# Changing a minibinder against a Sel1 repeat protein

The target is a Sel1 repeat family protein from Pseudomonas, possibly a single domain of it.

Target sequence: MRVAEWLLDSPRLSDSHNAKHLAGRLLKQPAREGVVAAQSRLGQLMCRECGNARDRRIGQDLLRSAARAGDRRAQQELGLIDD

Starting binder sequence: DDDKKIFDRAFDYLFGDQKIEEHEEEKTQALTAFRTALHEYFDVRDDDPDEARYIAGVITEIASHLIDELGRGLSSSMRRFIISTSDFVRREVA

Predicted starting complex, target first:
């Protein structure tokens, strides 16, 4: 979780395709284990960086799971709250 | 994996927990990311060469960040280790 968040939020690395790819790889196990923040960040990443419809569907499912658990980032990404 | 063990021993020797944890949070985060990326690289390099190339790219980017922007607090040995490791990984995927 911590390394993946650093890769995604770092001013130097946040736009790097390679950094996003590694962050996605690192988030998969926590998201599978039910860590809500990992589901939210991985879902957002897959929806925004998707190269195909399957990745977008998987990302939306992760966002829905995180949103059901109360994650505001996921709720905003799905358009469930205005702010 | 023998390379993973070698790099872990060198990393622990150079960057021991006390030296990293006390003062340099951005540096600690970047070094942790560097080590993490190396572990992922060694885990996949034999089985998935395309994935290894992506991870090698990240290692290079983190190394550049450490040297260019965070290097003032790094010893010559620390810098040399970071550069040598980055060069090794780049050569291996080339």
């Amino acid at each position: 979780m911590r390394v993946a968040e650093w890769l995604l939020d770092s001013p130097r690395l946040s736009d790097s395709h390679n950094a996003k790819h590694l962050a996605g790889r690192l988030l998969k196990q926590p998201a599978r284990e039910g860590v809500v923040a990992a589901q939210s960040r991985l879902g957002q990443l897959m929806c925004r960086e998707c190269g195909n419809a399957r990745d977008r569907r998987i990302g939306q499912d992760l966002l829905r799971s995180a949103a059901r658990a109360g994650d505001r980032r996921a709720q905003q990404e799905l358009g469930l709250i205005d702010d | 994996d023998d390379d993973k063990k070698i790099f872990d021993r060198a990393f622990d020797y150079l960057f021991g927990d006390q030296k990293i944890e006390e003062h340099e949070e951005e540096k600690t985060q970047a070094l942790t990311a560097f080590r993490t990326a190396l572990h992922e690289y060694f885990d996949v390099r034999d089985d998935d060469p395309d994935e290894a190339r992506y991870i090698a790219g990240v290692i290079t980017e983190i190394a550049s960040h450490l040297i260019d922007e965070l290097g003032r607090g790094l010893s010559s040995s620390m810098r040399r280790f970071i550069i040598s490791t980055s060069d090794f990984v780049r050569r291996e995927v080339a």

All structures and binding effects described here are computed predictions, not measurements.

1. What does A30Q+E69P do to the starting binder? Result: The mutant is predicted to bind worse and has no reliable placement on the target. Before the changes, binder Ala30 in helix 2 lies against target Trp6, and binder Glu69 in helix 3 forms a salt bridge with target Arg12. Glutamine may crowd the tryptophan, while proline removes the charge and can distort a helix. The starting design remains the parent sequence.

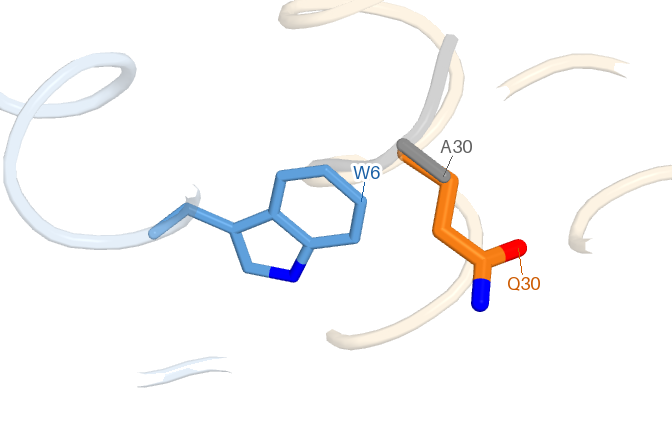
A30Q beside target Trp6, with the old side chain in gray, the new one in orange and target residues in blue. The close-ups each come from a single predicted structure, whose polar contacts are dashed; the text follows the consensus of the predictions, so the two can differ.

2. How does E51I+V58L+E69R fare? Result: Computed binding goes down, leaving the binding mode uncertain, and the changes are dropped. In helix 3, binder Glu51 hydrogen-bonds to target His21 and pairs with Arg25, which isoleucine cannot do. Binder Val58 fits against target Asn18, Ala19 and Leu22, where leucine may be too long. Binder Arg69 would also put a positive charge opposite target Arg12.

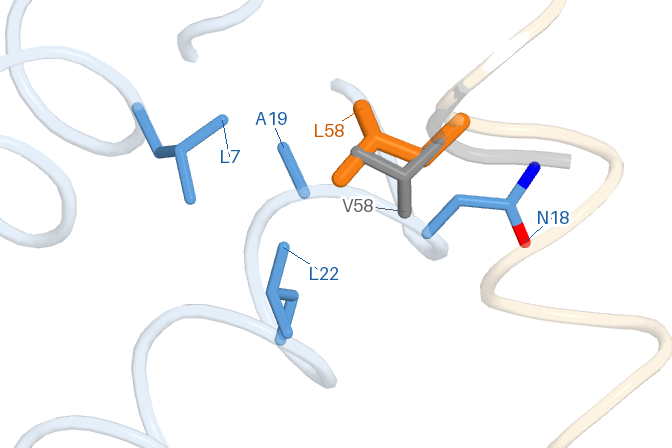
V58L near target Leu7, Asn18, Ala19 and Leu22.

3. What follows from A30K+D68E? Result: The pair is predicted to be damaging and is not kept. No dependable complex emerges. Binder Asp68 forms a salt bridge with target Arg12, and glutamate preserves the charge for it. Replacing the small Ala30 with a long lysine against target Trp6 seems the likelier problem, though the changes are not separated.

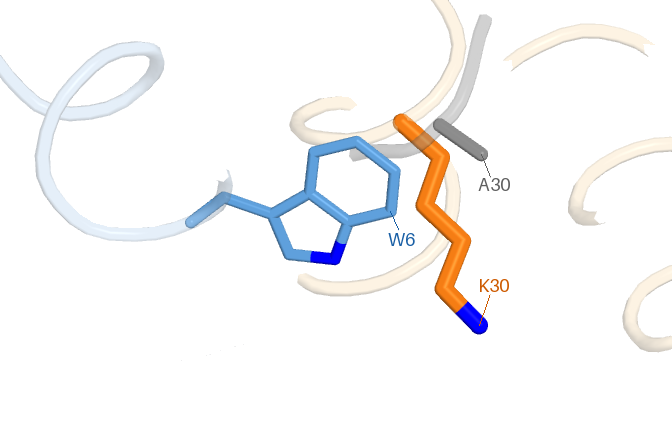
A30K beside target Trp6.

4. What is the effect of A37M alone? Result: Predicted affinity falls, so the parent sequence keeps alanine. Binder Ala37 in helix 2 only grazes target Leu22. Methionine might seem a good partner for leucine, but the mutant has no well-defined position on the target, suggesting there is little room to fill.

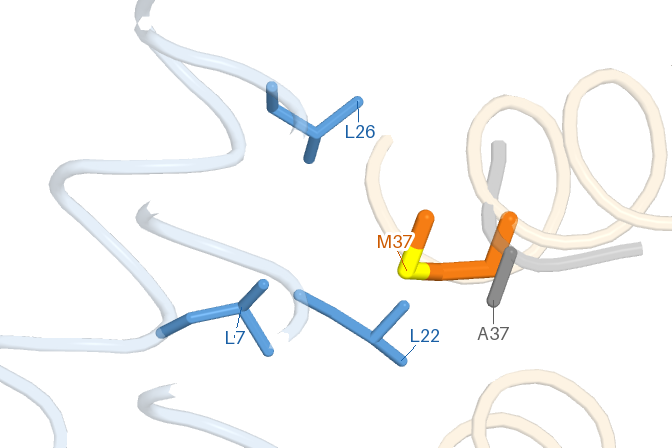
A37M near target Leu7, Leu22 and Leu26.

5. How does E26A+E51R+E69D compare with the parent sequence? Result: It is predicted to destabilize the complex, whose arrangement becomes uncertain, and is set aside. Alanine cannot make the hydrogen bond from binder Glu26 to target Trp6. Arginine at binder position 51 could turn attraction to target Arg25 into repulsion. E69D shortens the acid facing target Arg12, with an effect that cannot be read separately here.

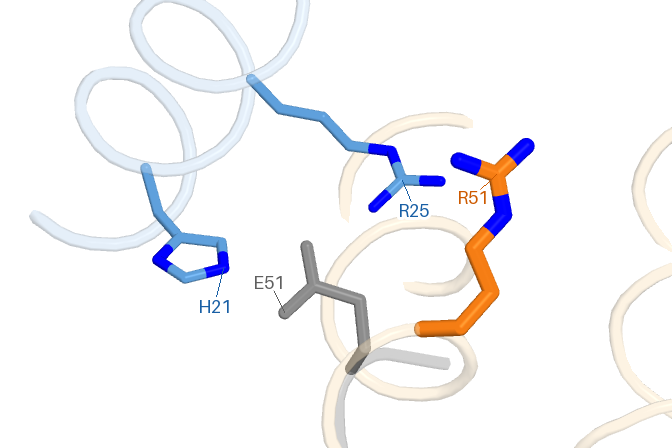
E51R laid onto the parent's pose, with target His21 and Arg25.

6. What happens with Q29N+S64R+L70F? Result: Computed binding is about unchanged, and the parent sequence stands. Binder Asn29 rests on target Trp6 as glutamine does. Binder position 64 only brushes target Arg12 with either side chain, and position 70 has no lasting target contact. Binder Asp68 settles against target Arg12, without evident benefit.

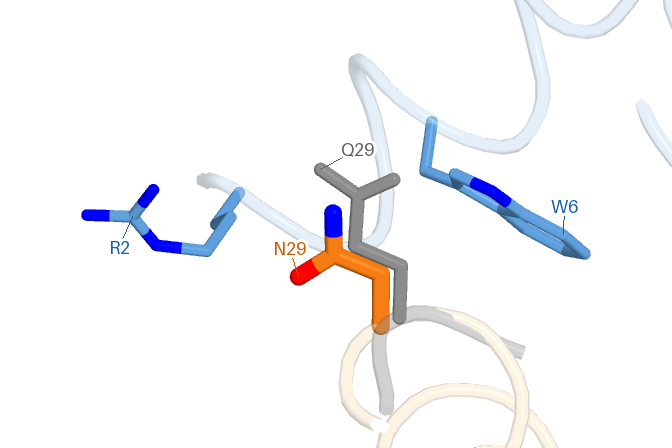
Q29N near target Arg2 and Trp6.

7. What does A33P+A37N do? Result: This mutant is predicted to bind worse and is discarded. Binder Ala33 lies against target Trp6, and a proline there could kink helix 2. Asparagine at binder position 37 brings a larger, polar group toward target Leu22. No trustworthy pose is available to show which matters more.

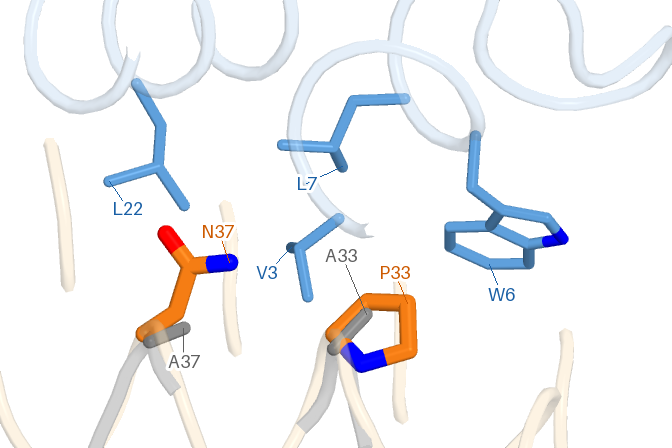
A33P and A37N laid onto the parent's pose, with target Val3, Trp6, Leu7 and Leu22.

8. What comes of E26D+A30K+H65F? Result: Predicted affinity falls, the docking is unresolved, and none of the changes is retained. All three binder positions contact target Trp6 in the parent sequence. Aspartate may be too short for the hydrogen bond of Glu26, and lysine may crowd the space Ala30 occupies. Phenylalanine keeps a ring where His65 meets target Trp6 and Arg12, but loses its polarity.

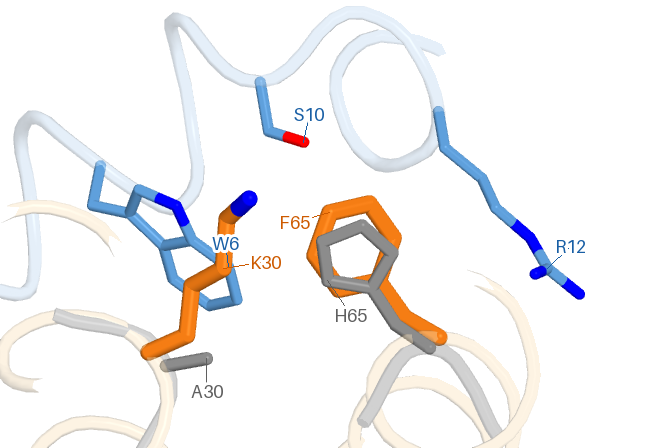
H65F and A30K near target Trp6, Ser10 and Arg12.

9. Where does A30L+E61R leave the binder? Result: Computed binding goes down, with no convincing placement, so the parent sequence stays. Binder Glu61 touches target Leu13 and hydrogen-bonds to Ser16 and Asn18, and arginine changes both its reach and its charge. Leucine at binder position 30 is hydrophobic, unlike the earlier replacements. Bulk beside target Trp6 is thus a plausible shared fault, although Ala30 is never changed alone.

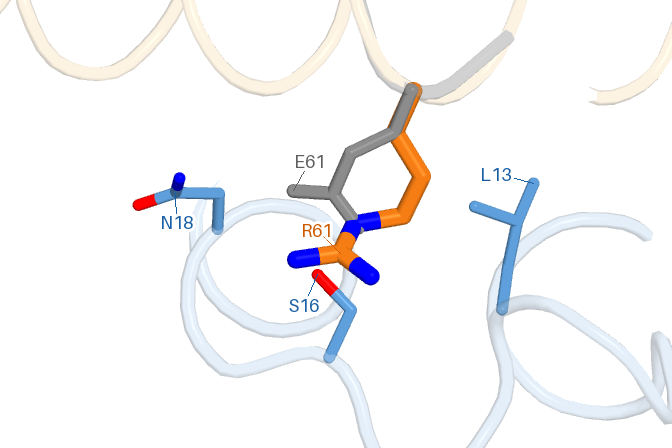
E61R laid onto the parent's pose, with target Leu13, Ser16 and Asn18.

10. What is the effect of E69D alone? Result: The change is predicted to be advantageous, and this mutant becomes the parent sequence. Binder Asp69 keeps the salt bridge to target Arg12 while giving up the additional packing that glutamate provides. A shorter, less flexible acid may hold the charge pair at a lower cost in lost motion. The decline in mutant 5 therefore probably comes from its other changes.

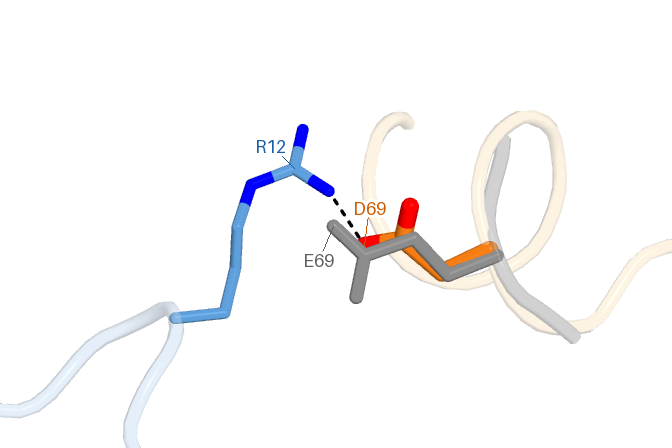
E69D beside target Arg12.

11. How does A33M+E40N+G57A fare? Result: Predicted affinity falls sharply, no credible pose remains, and the changes are dropped. Methionine adds bulk where binder Ala33 meets target Trp6. Asparagine removes the charge of binder Glu40, which pairs with target Arg25 and lies along Leu22 and Leu26. Binder Gly57 just reaches target Asn18, so even an added methyl group might intrude.

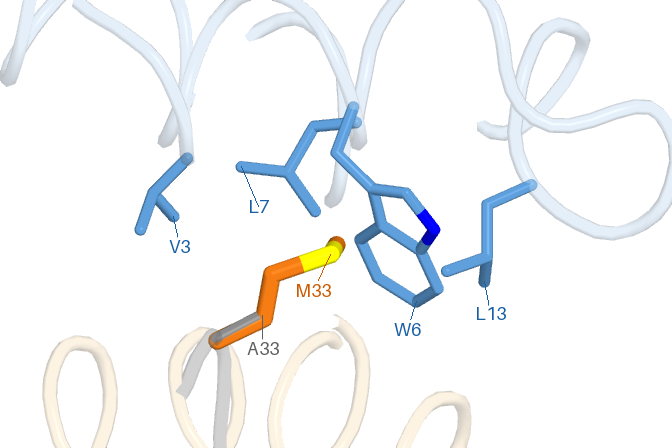
A33M laid onto the parent's pose, with target Val3, Trp6, Leu7 and Leu13.

12. What follows from Q29N+Y54S? Result: The mutant is predicted to bind better, and both changes join E69D in the parent sequence. Binder Asn29 still rests on target Trp6. In helix 3, Tyr54 lies against target His17 and His21, whereas the small Ser54 hydrogen-bonds to Asn18. Binder Glu51 stops packing against target His21, and Glu61 loses its contact with Leu13 and its bond to Asn18. Since Q29N appears in the neutral mutant 6, serine is the more plausible source of the gain, but it is not isolated.

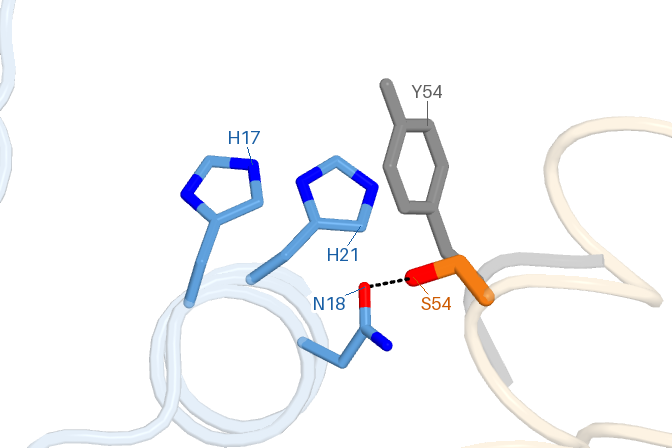
Y54S near target His17, Asn18 and His21.

13. What does D17A do? Result: It is predicted to be tolerated, with no clear advantage, and is not adopted. Binder position 17 sits in a loop and makes no persistent target contact as either residue, which probably explains the indifference. Elsewhere, binder Glu61 regains contact with target Leu13.

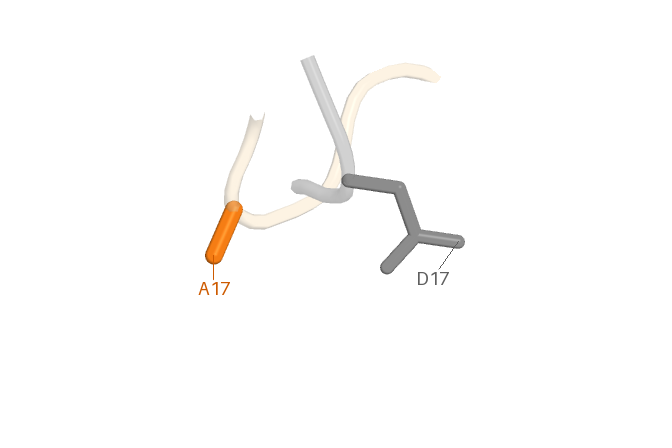
D17A, with no target residue close enough to be drawn.

14. What happens with D2S+T28I+T32L? Result: Computed binding goes up, and all three changes enter the parent sequence. In helix 2, binder Thr32 touches target Val3, while Leu32 lies against Arg2 instead. Binder Ile28 also grazes target Arg2, where threonine has no steady contact. These nonpolar side chains may cover the hydrocarbon part of the arginine. Binder position 2 in helix 1 stays out of contact, and no single change can be credited.

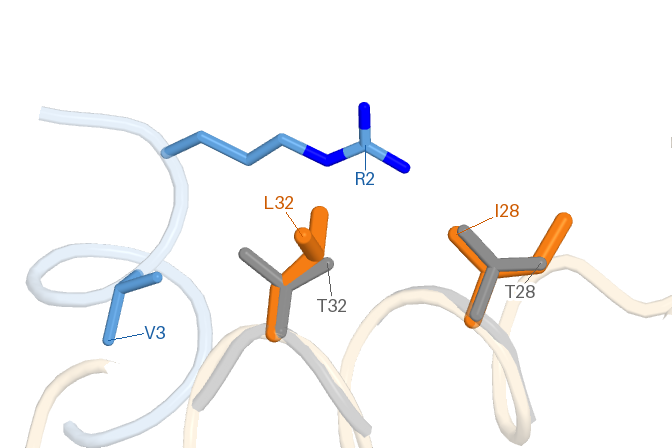
T32L and T28I near target Arg2 and Val3.

15. How does L38V+E40V compare? Result: Predicted affinity holds roughly level, and the parent sequence is unchanged. Binder position 38 makes no regular target contact. Binder Val40 gives up the salt bridge to target Arg25 and the contact with Leu26, but sits against Leu22 and Arg25. Binder Glu51 and Val58 also pick up packing against target His21 and Ala19, respectively, which may offset the lost charge pair.

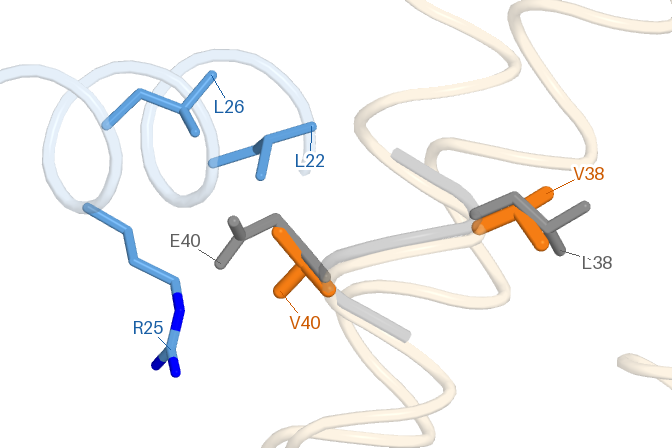
E40V and L38V, with target Leu22, Arg25 and Leu26.

16. What comes of E61A+S64N? Result: The pair is predicted to be neutral and is not carried forward. Binder Ala61 loses the hydrogen bond to target Ser16 and keeps only a faint contact with Leu13. Asn64, like serine, merely skims target Arg12. The contacts of binder Glu61 with this target loop seem to contribute little.

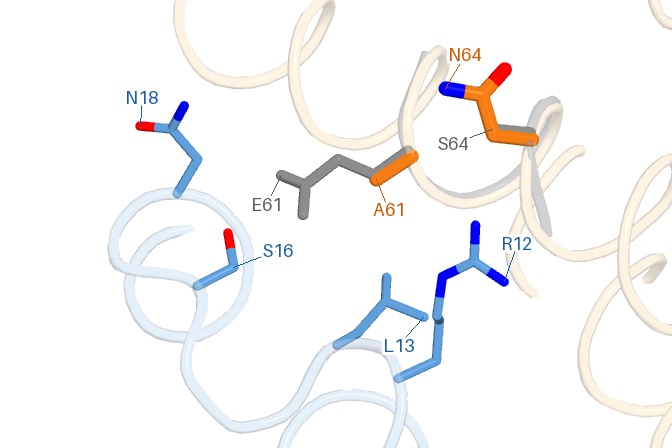
E61A and S64N near target Arg12, Leu13, Ser16 and Asn18.

17. What is the effect of N29I+S64Y+H65E? Result: The mutant is predicted to bind much worse and is discarded. In the current parent sequence, binder Asn29 hydrogen-bonds to target Arg2; isoleucine touches Arg2 and Trp6 but cannot make that bond. Binder Glu65 gains a salt bridge to target Arg12 but loses histidine's contact with Trp6, while Tyr64 hardly reaches Arg12. Binder Leu32 also leaves target Arg2, although Glu25 now pairs with that arginine and Ala33 meets target Val3. The new salt bridges apparently cannot replace the lost hydrogen bond and packing.

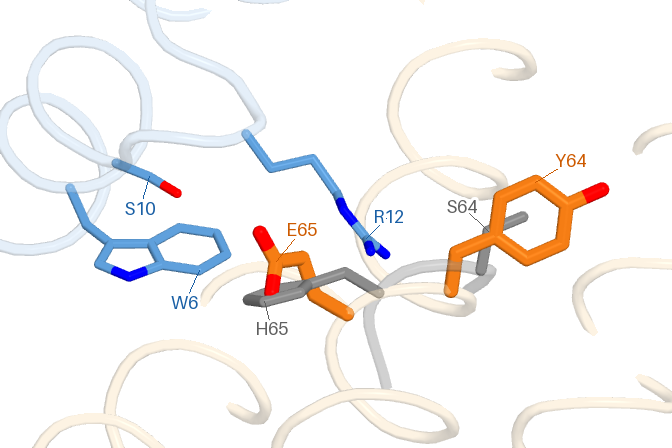
H65E and S64Y near target Trp6, Ser10 and Arg12.

18. What does N29K+A33K+I62V do? Result: It is predicted to destabilize the complex severely, leaving no reliable pose, and is not kept. Lysine at binder position 29 brings a positive charge toward target Arg2 in place of asparagine's hydrogen bond. Lys33 probably crowds target Trp6, as methionine may in mutant 11. Valine trims binder Ile62, which only lightly touches target Trp6 and Leu7.

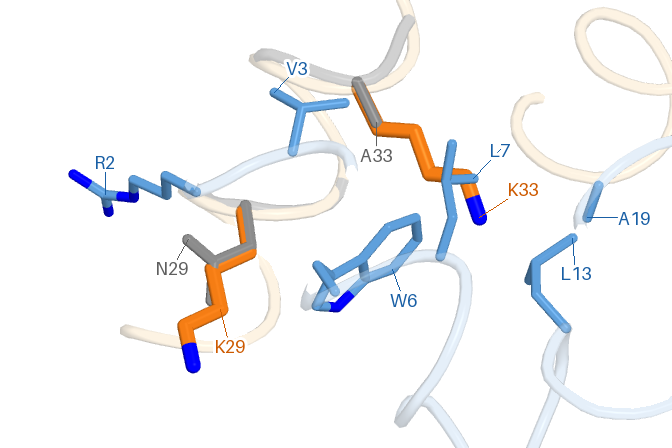
A33K and N29K laid onto the parent's pose, with target residues including Arg2, Val3, Trp6 and Leu7.

19. How does I55T+E61L+S64T fare? Result: Computed binding stays about the same, so the parent sequence is retained. Binder Ile55 grazes target Leu22 and Arg25, and threonine grazes only Arg25. Leu61 loses the contact with target Leu13 and only brushes Ser16, while Thr64 stays at the fringe of Arg12. Binder Glu51 gains packing against target Arg25. The changed positions again appear to be at the interface's forgiving margin.

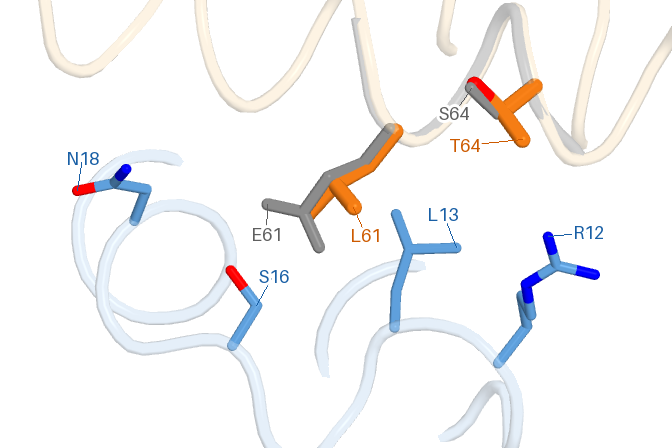
E61L and S64T near target Arg12, Leu13, Ser16 and Asn18.

The best design overall is mutant 14, which carries D2S+T28I+Q29N+T32L+Y54S+E69D relative to the start. It is predicted to bind far better than the starting binder, with a confidently modelled interface.

Final binder sequence: DSDKKIFDRAFDYLFGDQKIEEHEEEKINALLAFRTALHEYFDVRDDDPDEARSIAGVITEIASHLIDDLGRGLSSSMRRFIISTSDFVRREVA

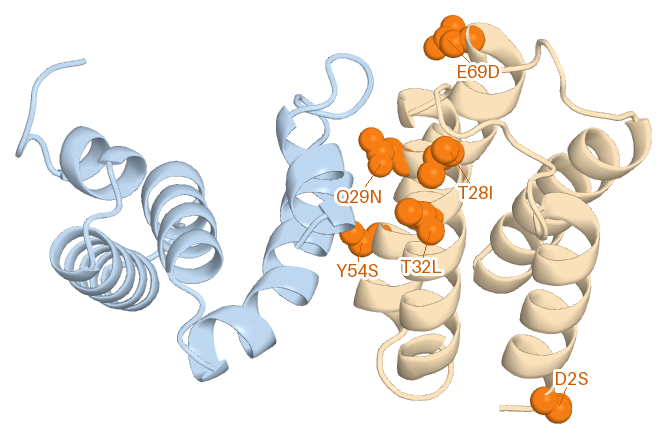
The whole final complex, with the target in pale blue, the binder in pale orange and side chains that differ from the start as orange spheres.

The predictions favor a binder whose helices 2 and 3 fit closely around target Trp6. Binder Ala30 and Ala33 offer it a low surface, Glu26 supplies a hydrogen bond, and Asn29 and His65 lie against it. Asn29 also bonds to target Arg2, where nonpolar Leu32 and Ile28 are favored as part of a group. Binder Thr36 covers target Val3 and Leu26, and the compact Val58 meets Asn18 and Leu22.

Around this core, the predictions favor acids facing the target's arginines: a short Asp69 for Arg12, and Glu51 for Arg25 and neighboring His21. Binder Glu40 also pairs with target Arg25, though valine appears an acceptable substitute. A small, polar Ser54 suits target Asn18. Binder position 64 accepts several side chains, and position 61 accepts alanine or leucine.

The predictions disfavor larger side chains at binder positions 30, 33 and 37, proline in the contacting helices, positive charges at 29, 51 or 69, and giving up contact with target Trp6 for another salt bridge. Of these warnings, only the one for position 37 rests on a single change; the others are inferred from changes made together.